Mutations in an antibody Fv against a SunI-like protein

The target was the sublancin immunity protein SunI-like PH domain-containing protein from Bacillales.

Target sequence: MVEISVKKIDNNFIIRWQLSKVEIPASEILNVHLDDTYGGDKKAAIRIGLPYGTTDRVVIETKKQTYILFTSNPSAIMKKLSA

Starting Fv, with heavy (HC) and light (LC) chains each numbered sequentially: VH: EVQLVESGGGLVQPGGSLRLSCAASGFTLSDYAMNWVRQAPGKGLEWVGEIKDVFGNITTHYAESVKGRFTISRDDSKNSLYLQMNSLKTEDTAVYYCARFGRPVSSERDIPDKKGPWGQGTTVTVSS VL: DIVMTQTPLSLSVTPGQPASISCKSSQSVLTSAGYNYFNWVLQKPGQSPQRLIYEGSNRDSGVPDRFSGSGSGTDFTLKISRVEAEDVGVYYCMQTWDNTTFGQGTKLEIK

Predicted complex (target, then binder):
Amino acid sequence: MVEISVKKIDNNFIIRWQLSKVEIPASEILNVHLDDTYGGDKKAAIRIGLPYGTTDRVVIETKKQTYILFTSNPSAIMKKLSA
Amino acid sequence: EVQLVESGGGLVQPGGSLRLSCAASGFTLSDYAMNWVRQAPGKGLEWVGEIKDVFGNITTHYAESVKGRFTISRDDSKNSLYLQMNSLKTEDTAVYYCARFGRPVSSERDIPDKKGPWGQGTTVTVSS
Amino acid sequence: DIVMTQTPLSLSVTPGQPASISCKSSQSVLTSAGYNYFNWVLQKPGQSPQRLIYEGSNRDSGVPDRFSGSGSGTDFTLKISRVEAEDVGVYYCMQTWDNTTFGQGTKLEIK
């Protein structure tokens, strides 16, 4: 399973998974929180990662989009965001 | 008890400088986007700018009317917010408030912000 | 900038009667997660502003239940079911979505 890559470059967070790339300016982030509900969210969101086999998610709410990162290790993602 | 207290207002001549302070208690200031708002005599509320810390990325935004002249900063060790005002104009005369409007930038769970404190304000008068 | 348009700009209300204030934003302040980045604020005479309603419809702690907020996206309403003398002041709508902006304010008076 390919891990979600999170990098900070200048004031941007760059998130990659397989062929997907998302660039999120820090200034556009409204809130980041953990969510352990499985698969049932009806919100219009960009989903990154493989939802099957995990209930753990990092939710990034921005001015334009909600991003849901499906990861078996949400703490590691939060730590990479904080690095 | 969640509280914000502004200080540092006063009388200053056009072209002068002044630094306002806002002391926060009852919450960790760096967890939230923090704002300065002003109100000119007899006028409505006008947003001045914000500062927030997004995982170590400090971002600031300013109203066009103050951009390049005002700078928002904070000192986390003192849990305090600052507004440095340079090149002051008479139209900067106002009561200045610090305020917290919304949710924390980062949380373990989706937590609504049930408190939205405003300070009592500090008066800045720019006059010849 | 997101323009916040309040109507009316002033109200004169008999005590005990209802009041309603409308606010329209020039673009949506609703996130794809379903949260409205929208507040109602009251400034009583001689006082600093105080938040009444957050996220469009939730009352702040200590706000009487005669105040209610409704609406979503671009259209928001503040209602006071029975106006009391202590409700006088200027009511502002505000968005916190993008570089916070305020409505022009609605002055509520008792007649």

All structures and binding outcomes were computational estimates, and none was measured.

The first variant carried LC Y37R, replacing a CDR-L1 tyrosine that rested against target L30. The mutation was predicted to leave the stability of the complex about the same. Arginine still lay against L30, and LC Y35 gained a hydrogen bond to target E61. The arginine's aliphatic stem probably stood in for the ring. The starting design remained the current lead.

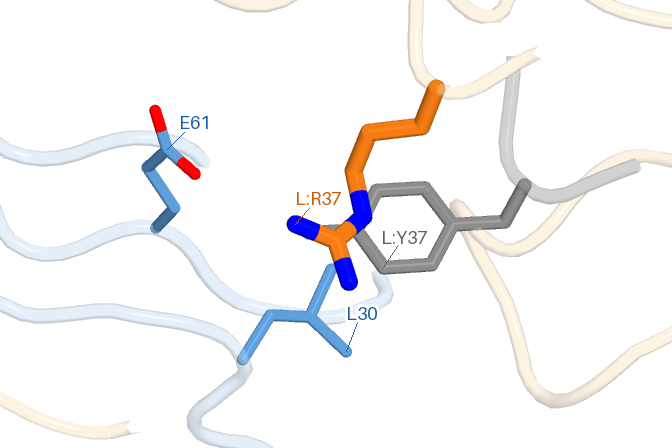
LC Y37R near target L30 and E61, with the old side chain gray, the new one orange and target residues blue. Only one of the repeated predictions is pictured each time, with dashes for its possible hydrogen bonds; the text goes by what most predictions agree on, which may be fewer bonds.

HC R109T shortened a CDR-H3 residue that only grazed target H33 and L34. Predicted stability hardly moved. Threonine brushed the same two residues, suggesting that arginine's length and charge contributed little here.

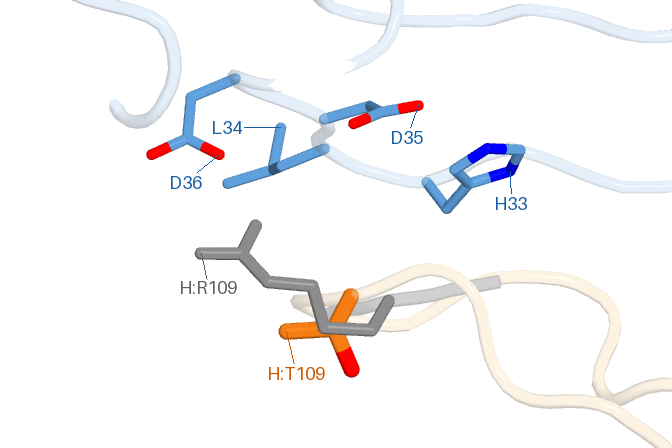
HC R109T beside target H33, L34, D35 and D36.

In CDR-L1, LC S32I replaced a serine that touched target A44 and hydrogen-bonded to both the backbone and side chain of target T66. This mutation was predicted to destabilize the complex. The variant could not be placed reliably on the target, so its contacts were unknown. Isoleucine lacks a hydroxyl and adds branched bulk, either of which could have disturbed this small polar contact.

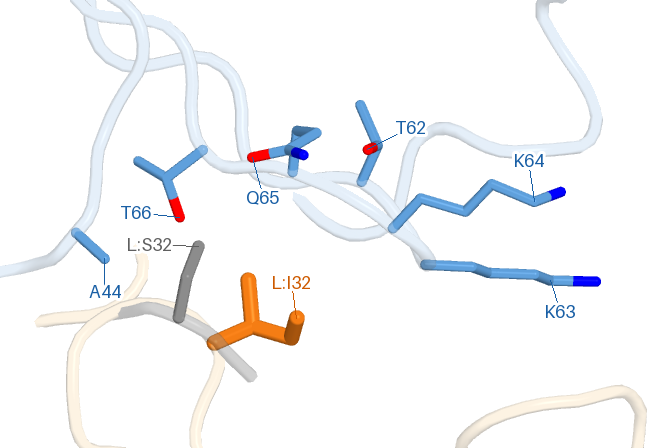
LC S32I superimposed on the current lead's pose, near target A44, Q65 and T66.

HC E108L exchanged a CDR-H3 glutamate, in marginal contact with target L34, for a hydrophobic residue. The complex was predicted to be about as stable as before. Leucine also only skimmed L34, apparently too peripheral to bury much surface. Elsewhere, HC V54 lost its contact with target F13, and HC T59 its contact with target A26.

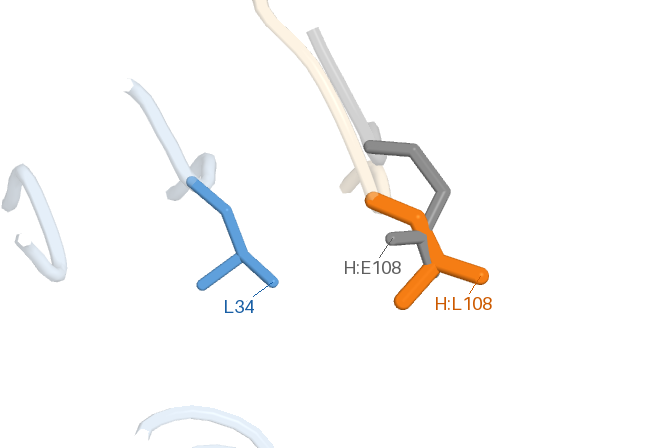
HC E108L beside target L34.

The next variant, HC T59N, altered a CDR-H2 threonine lying against target A26 and S27. No appreciable change in stability was predicted. Asparagine kept only the S27 contact, which suggested that touching A26 from this position was dispensable.

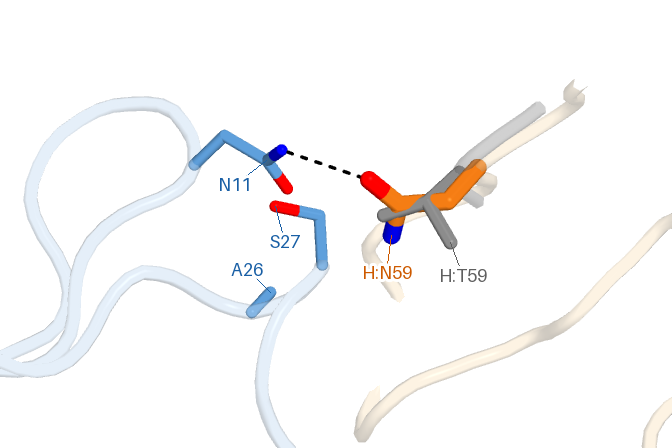
HC T59N with target N11, A26 and S27.

LC S32F put an aromatic ring in place of the serine that met target A44 and hydrogen-bonded to T66. It was predicted to destabilize the complex severely, and no dependable binding geometry emerged. Like isoleucine, phenylalanine removed the hydroxyl, and the greater penalty for the larger residue suggested that space was also limited.

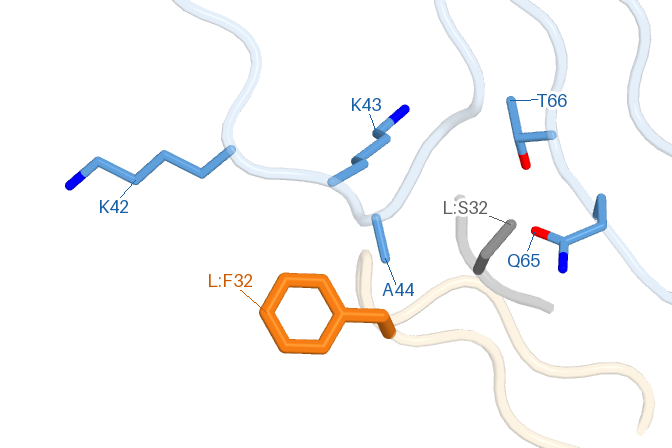
LC S32F overlaid on the current lead's pose, near target K43, A44 and T66.

In CDR-L3, LC W97L replaced a tryptophan that leaned on target K63. The mutation was predicted to stabilize the complex greatly, and this variant became the current lead. Leucine retained the K63 contact, while the new interactions appeared elsewhere. HC R103 settled against target N31 and formed a salt bridge with target E61, which also accepted a hydrogen bond from LC T31. The smaller side chain may have let the neighboring loops sit more closely on the target.

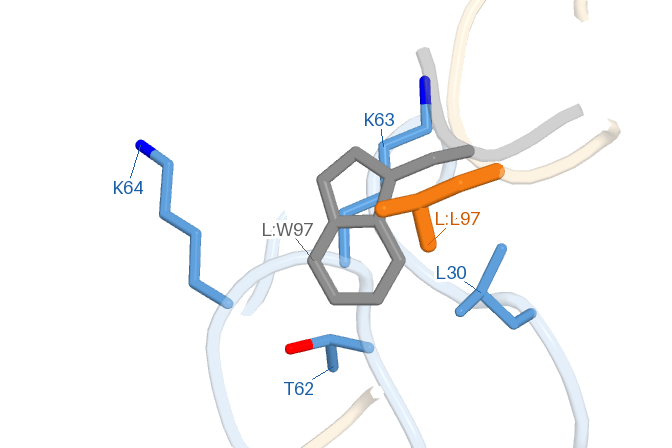
LC W97L among target L30, T62, K63 and K64.

On this background, HC G56P changed a CDR-H2 glycine that had no persistent contact with the target. Strong destabilization of the complex was predicted, and the bound arrangement was too uncertain to read. Glycine permits backbone angles that proline forbids, so the mutation probably distorted the turn presenting HC V54 and F55 to a hydrophobic patch around target F13.

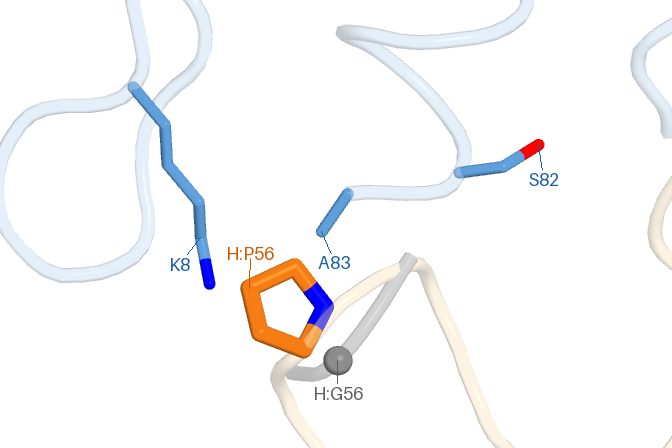
HC G56P with target K8, S82 and A83.

HC E108V placed a branched side chain where glutamate had grazed target L34. Its predicted effect on stability was negligible. Valine, like leucine earlier, made only glancing contact with L34, consistent with a position at the rim of the interface.

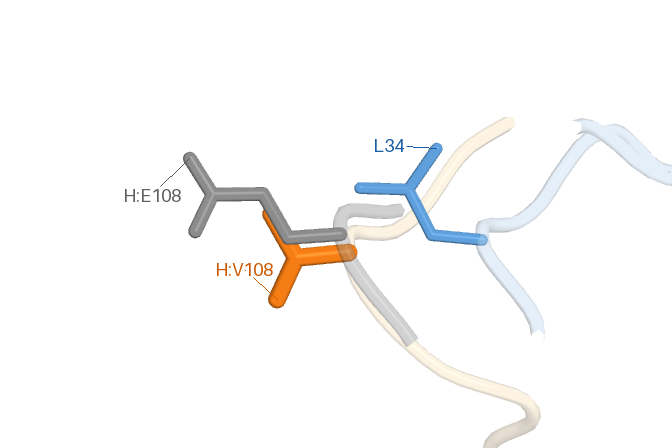
HC E108V next to target L34.

LC Y35K replaced a CDR-L1 tyrosine that, in the current lead, only lightly touched target E61. The lysine was predicted to stabilize the complex and was carried forward with LC W97L. Its contact with E61 was also slight, so direct contacts did not explain the gain. Longer-range attraction between the new positive charge and the glutamate was one possibility.

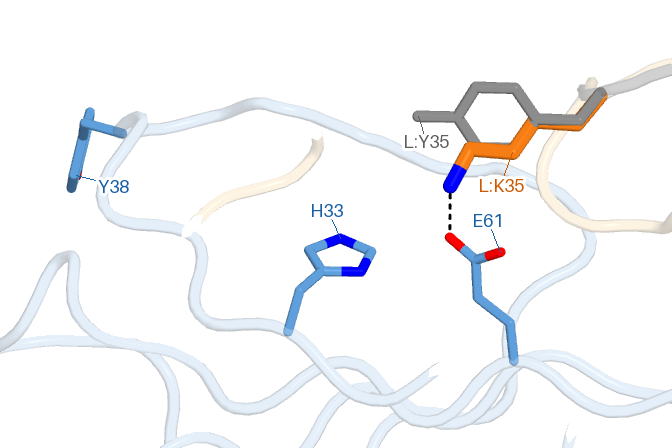
LC Y35K near target H33, Y38 and E61.

LC D98G removed a CDR-L3 aspartate that lay against target K63 and formed a salt bridge with it. The mutation was predicted to destabilize the complex. Glycine made no lasting contact, and the likely cost was giving up the interaction with K63 with nothing in its place, perhaps compounded by a looser loop.

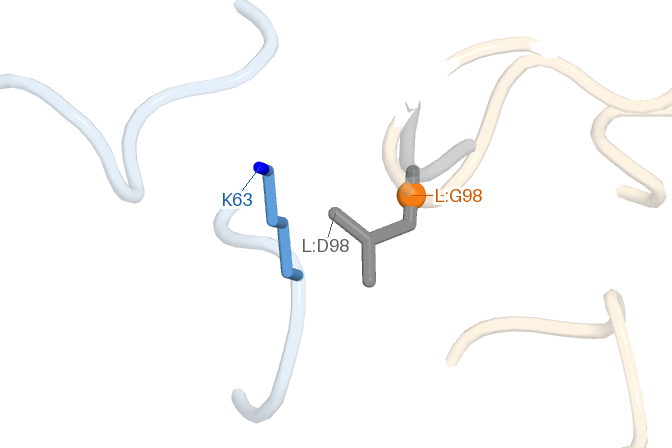
LC D98G beside target K63.

HC D110N neutralized a CDR-H3 aspartate that rested on target H33, close to the like charge of target E61. The prediction was a less stable complex. Asparagine kept the H33 contact, and removing a repulsion would ordinarily help, so the contacts left this result unexplained. The carboxylate may have supported the conformation of its own loop.

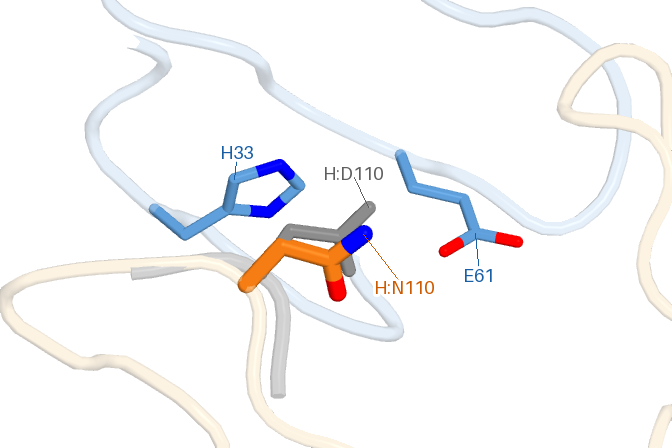
HC D110N with target H33 and E61.

HC R109T was then made in the current lead, with its two LC mutations, where the arginine still skimmed target H33 and L34. It was predicted neither to stabilize nor to destabilize the complex appreciably. Threonine kept those faint contacts, so the side chain seemed unimportant in both backgrounds.

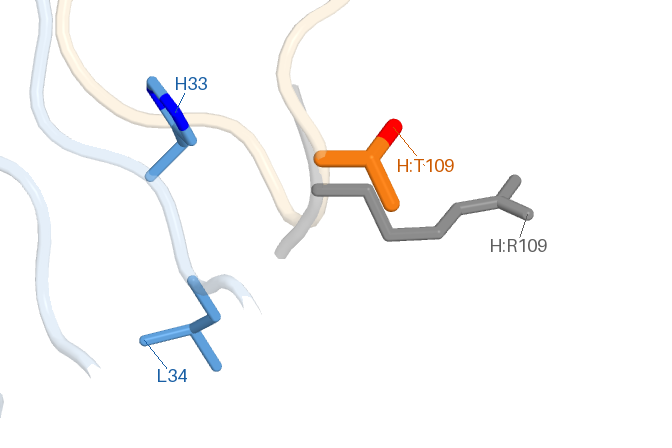
HC R109T alongside target H33 and L34.

HC V54F enlarged a CDR-H2 valine nestled among target F13, A26 and I29. A large destabilization of the complex was predicted. The ring touched F13, I29 and V32 but left A26. Neighboring HC F55 lost both its contact with F13 and its backbone hydrogen bond to target K8, and HC K52 lost its hydrogen bond to the target S27 backbone, although HC N57 now touched K8. The added bulk appeared to displace a loop that already fitted closely.

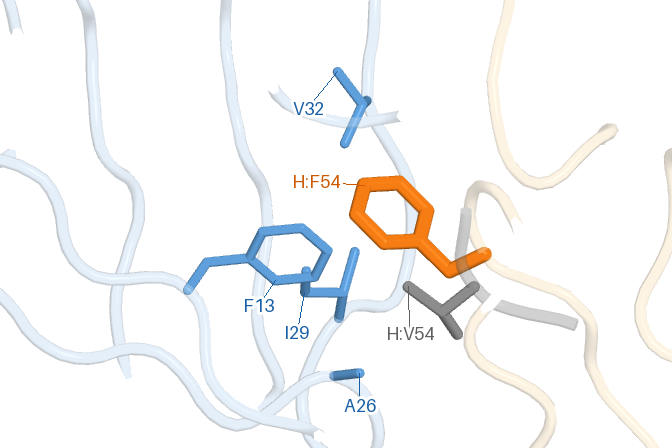
HC V54F among target F13, A26, I29 and V32.

LC D98W substituted tryptophan for the aspartate paired with target K63. Predicted stability was essentially unchanged, and the current lead kept its aspartate. Tryptophan lay against target K63 and K64, while LC L97 gained contact with target L30. Packing along the lysine stems plausibly made up for the missing salt bridge, as glycine could not.

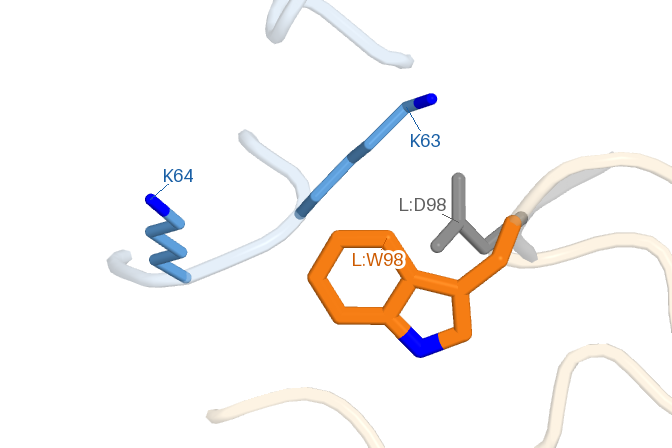
LC D98W beside target K63 and K64.

HC D110K reversed the charge of the aspartate that sat against target H33 and near E61. This was predicted to destabilize the complex strongly. Lysine kept the H33 contact and added a backbone-to-backbone hydrogen bond with target L34, and the HC V105 backbone gained one to target N31. However, HC K52 lost its bond to the target S27 backbone, and LC A33 parted from E61. These mixed changes gave no clear explanation, but the decline from aspartate to asparagine to lysine suggested that negative charge mattered, perhaps to balance the basic residues of CDR-H3.

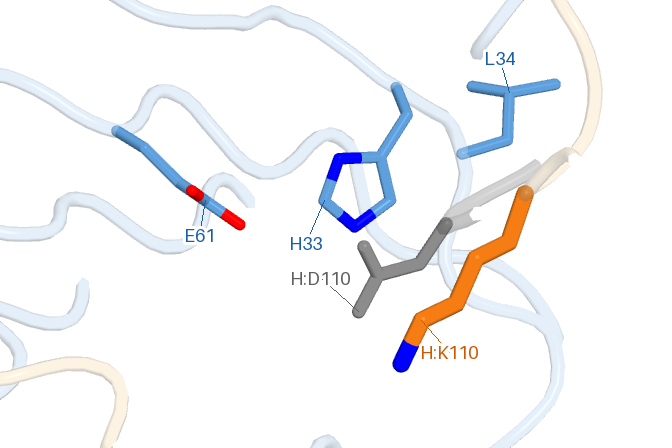
HC D110K with target H33, L34 and E61.

HC N57F replaced a CDR-H2 asparagine that touched target A26. The mutation was predicted to stabilize the complex, and it joined the current lead. Phenylalanine kept A26 and also reached target K8, N11 and F13, although HC K52 lost its hydrogen bond to the target S27 backbone. The ring probably extended the hydrophobic cluster around F13 while leaving HC V54 and F55 in place.

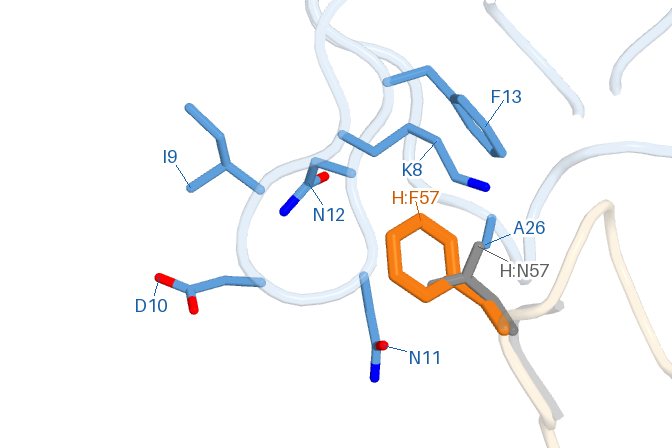
HC N57F near target K8, N11, F13 and A26.

The best design overall combined LC W97L, LC Y35K and HC N57F, and was predicted to form a far more stable complex than the starting Fv.

Final sequence: VH: EVQLVESGGGLVQPGGSLRLSCAASGFTLSDYAMNWVRQAPGKGLEWVGEIKDVFGFITTHYAESVKGRFTISRDDSKNSLYLQMNSLKTEDTAVYYCARFGRPVSSERDIPDKKGPWGQGTTVTVSS VL: DIVMTQTPLSLSVTPGQPASISCKSSQSVLTSAGKNYFNWVLQKPGQSPQRLIYEGSNRDSGVPDRFSGSGSGTDFTLKISRVEAEDVGVYYCMQTLDNTTFGQGTKLEIK

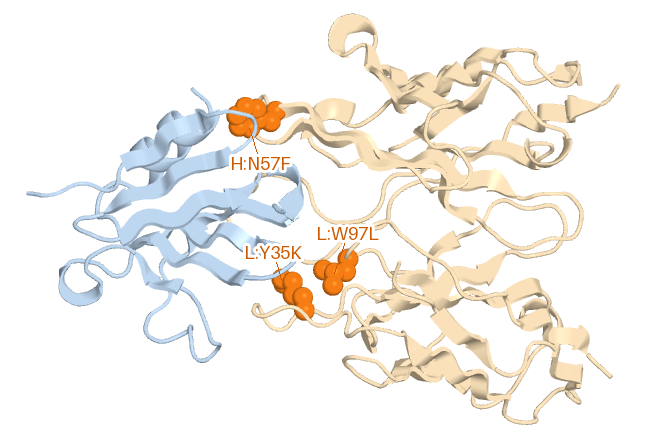
The final complex, with the target pale blue, the Fv pale orange and side chains differing from the start as orange spheres.

Against this target, the predictions favored a hydrophobic CDR-H2 gathered around target F13: compact valine at HC 54, and aromatic rings at HC 55 and 57, the former also reaching target V32, M78 and L81. In CDR-H3, HC V105 and S107 paired with the target V32 backbone, HC R103 supplied a positive partner for target E61, and aspartate was preferred at HC 110. On the LC, the predictions favored a small hydroxyl residue at 32 for target T66, lysine at 35, leucine over tryptophan at 97, and a side chain at 98 that engaged target K63 through charge or packing.

LC 37 and HC 59, 108 and 109 tolerated the mutations tried, without predicted benefit. The changes to avoid, according to the predictions, were added bulk at LC 32 or HC 54, proline in place of HC G56, glycine at LC 98, and loss or reversal of the charge at HC 110.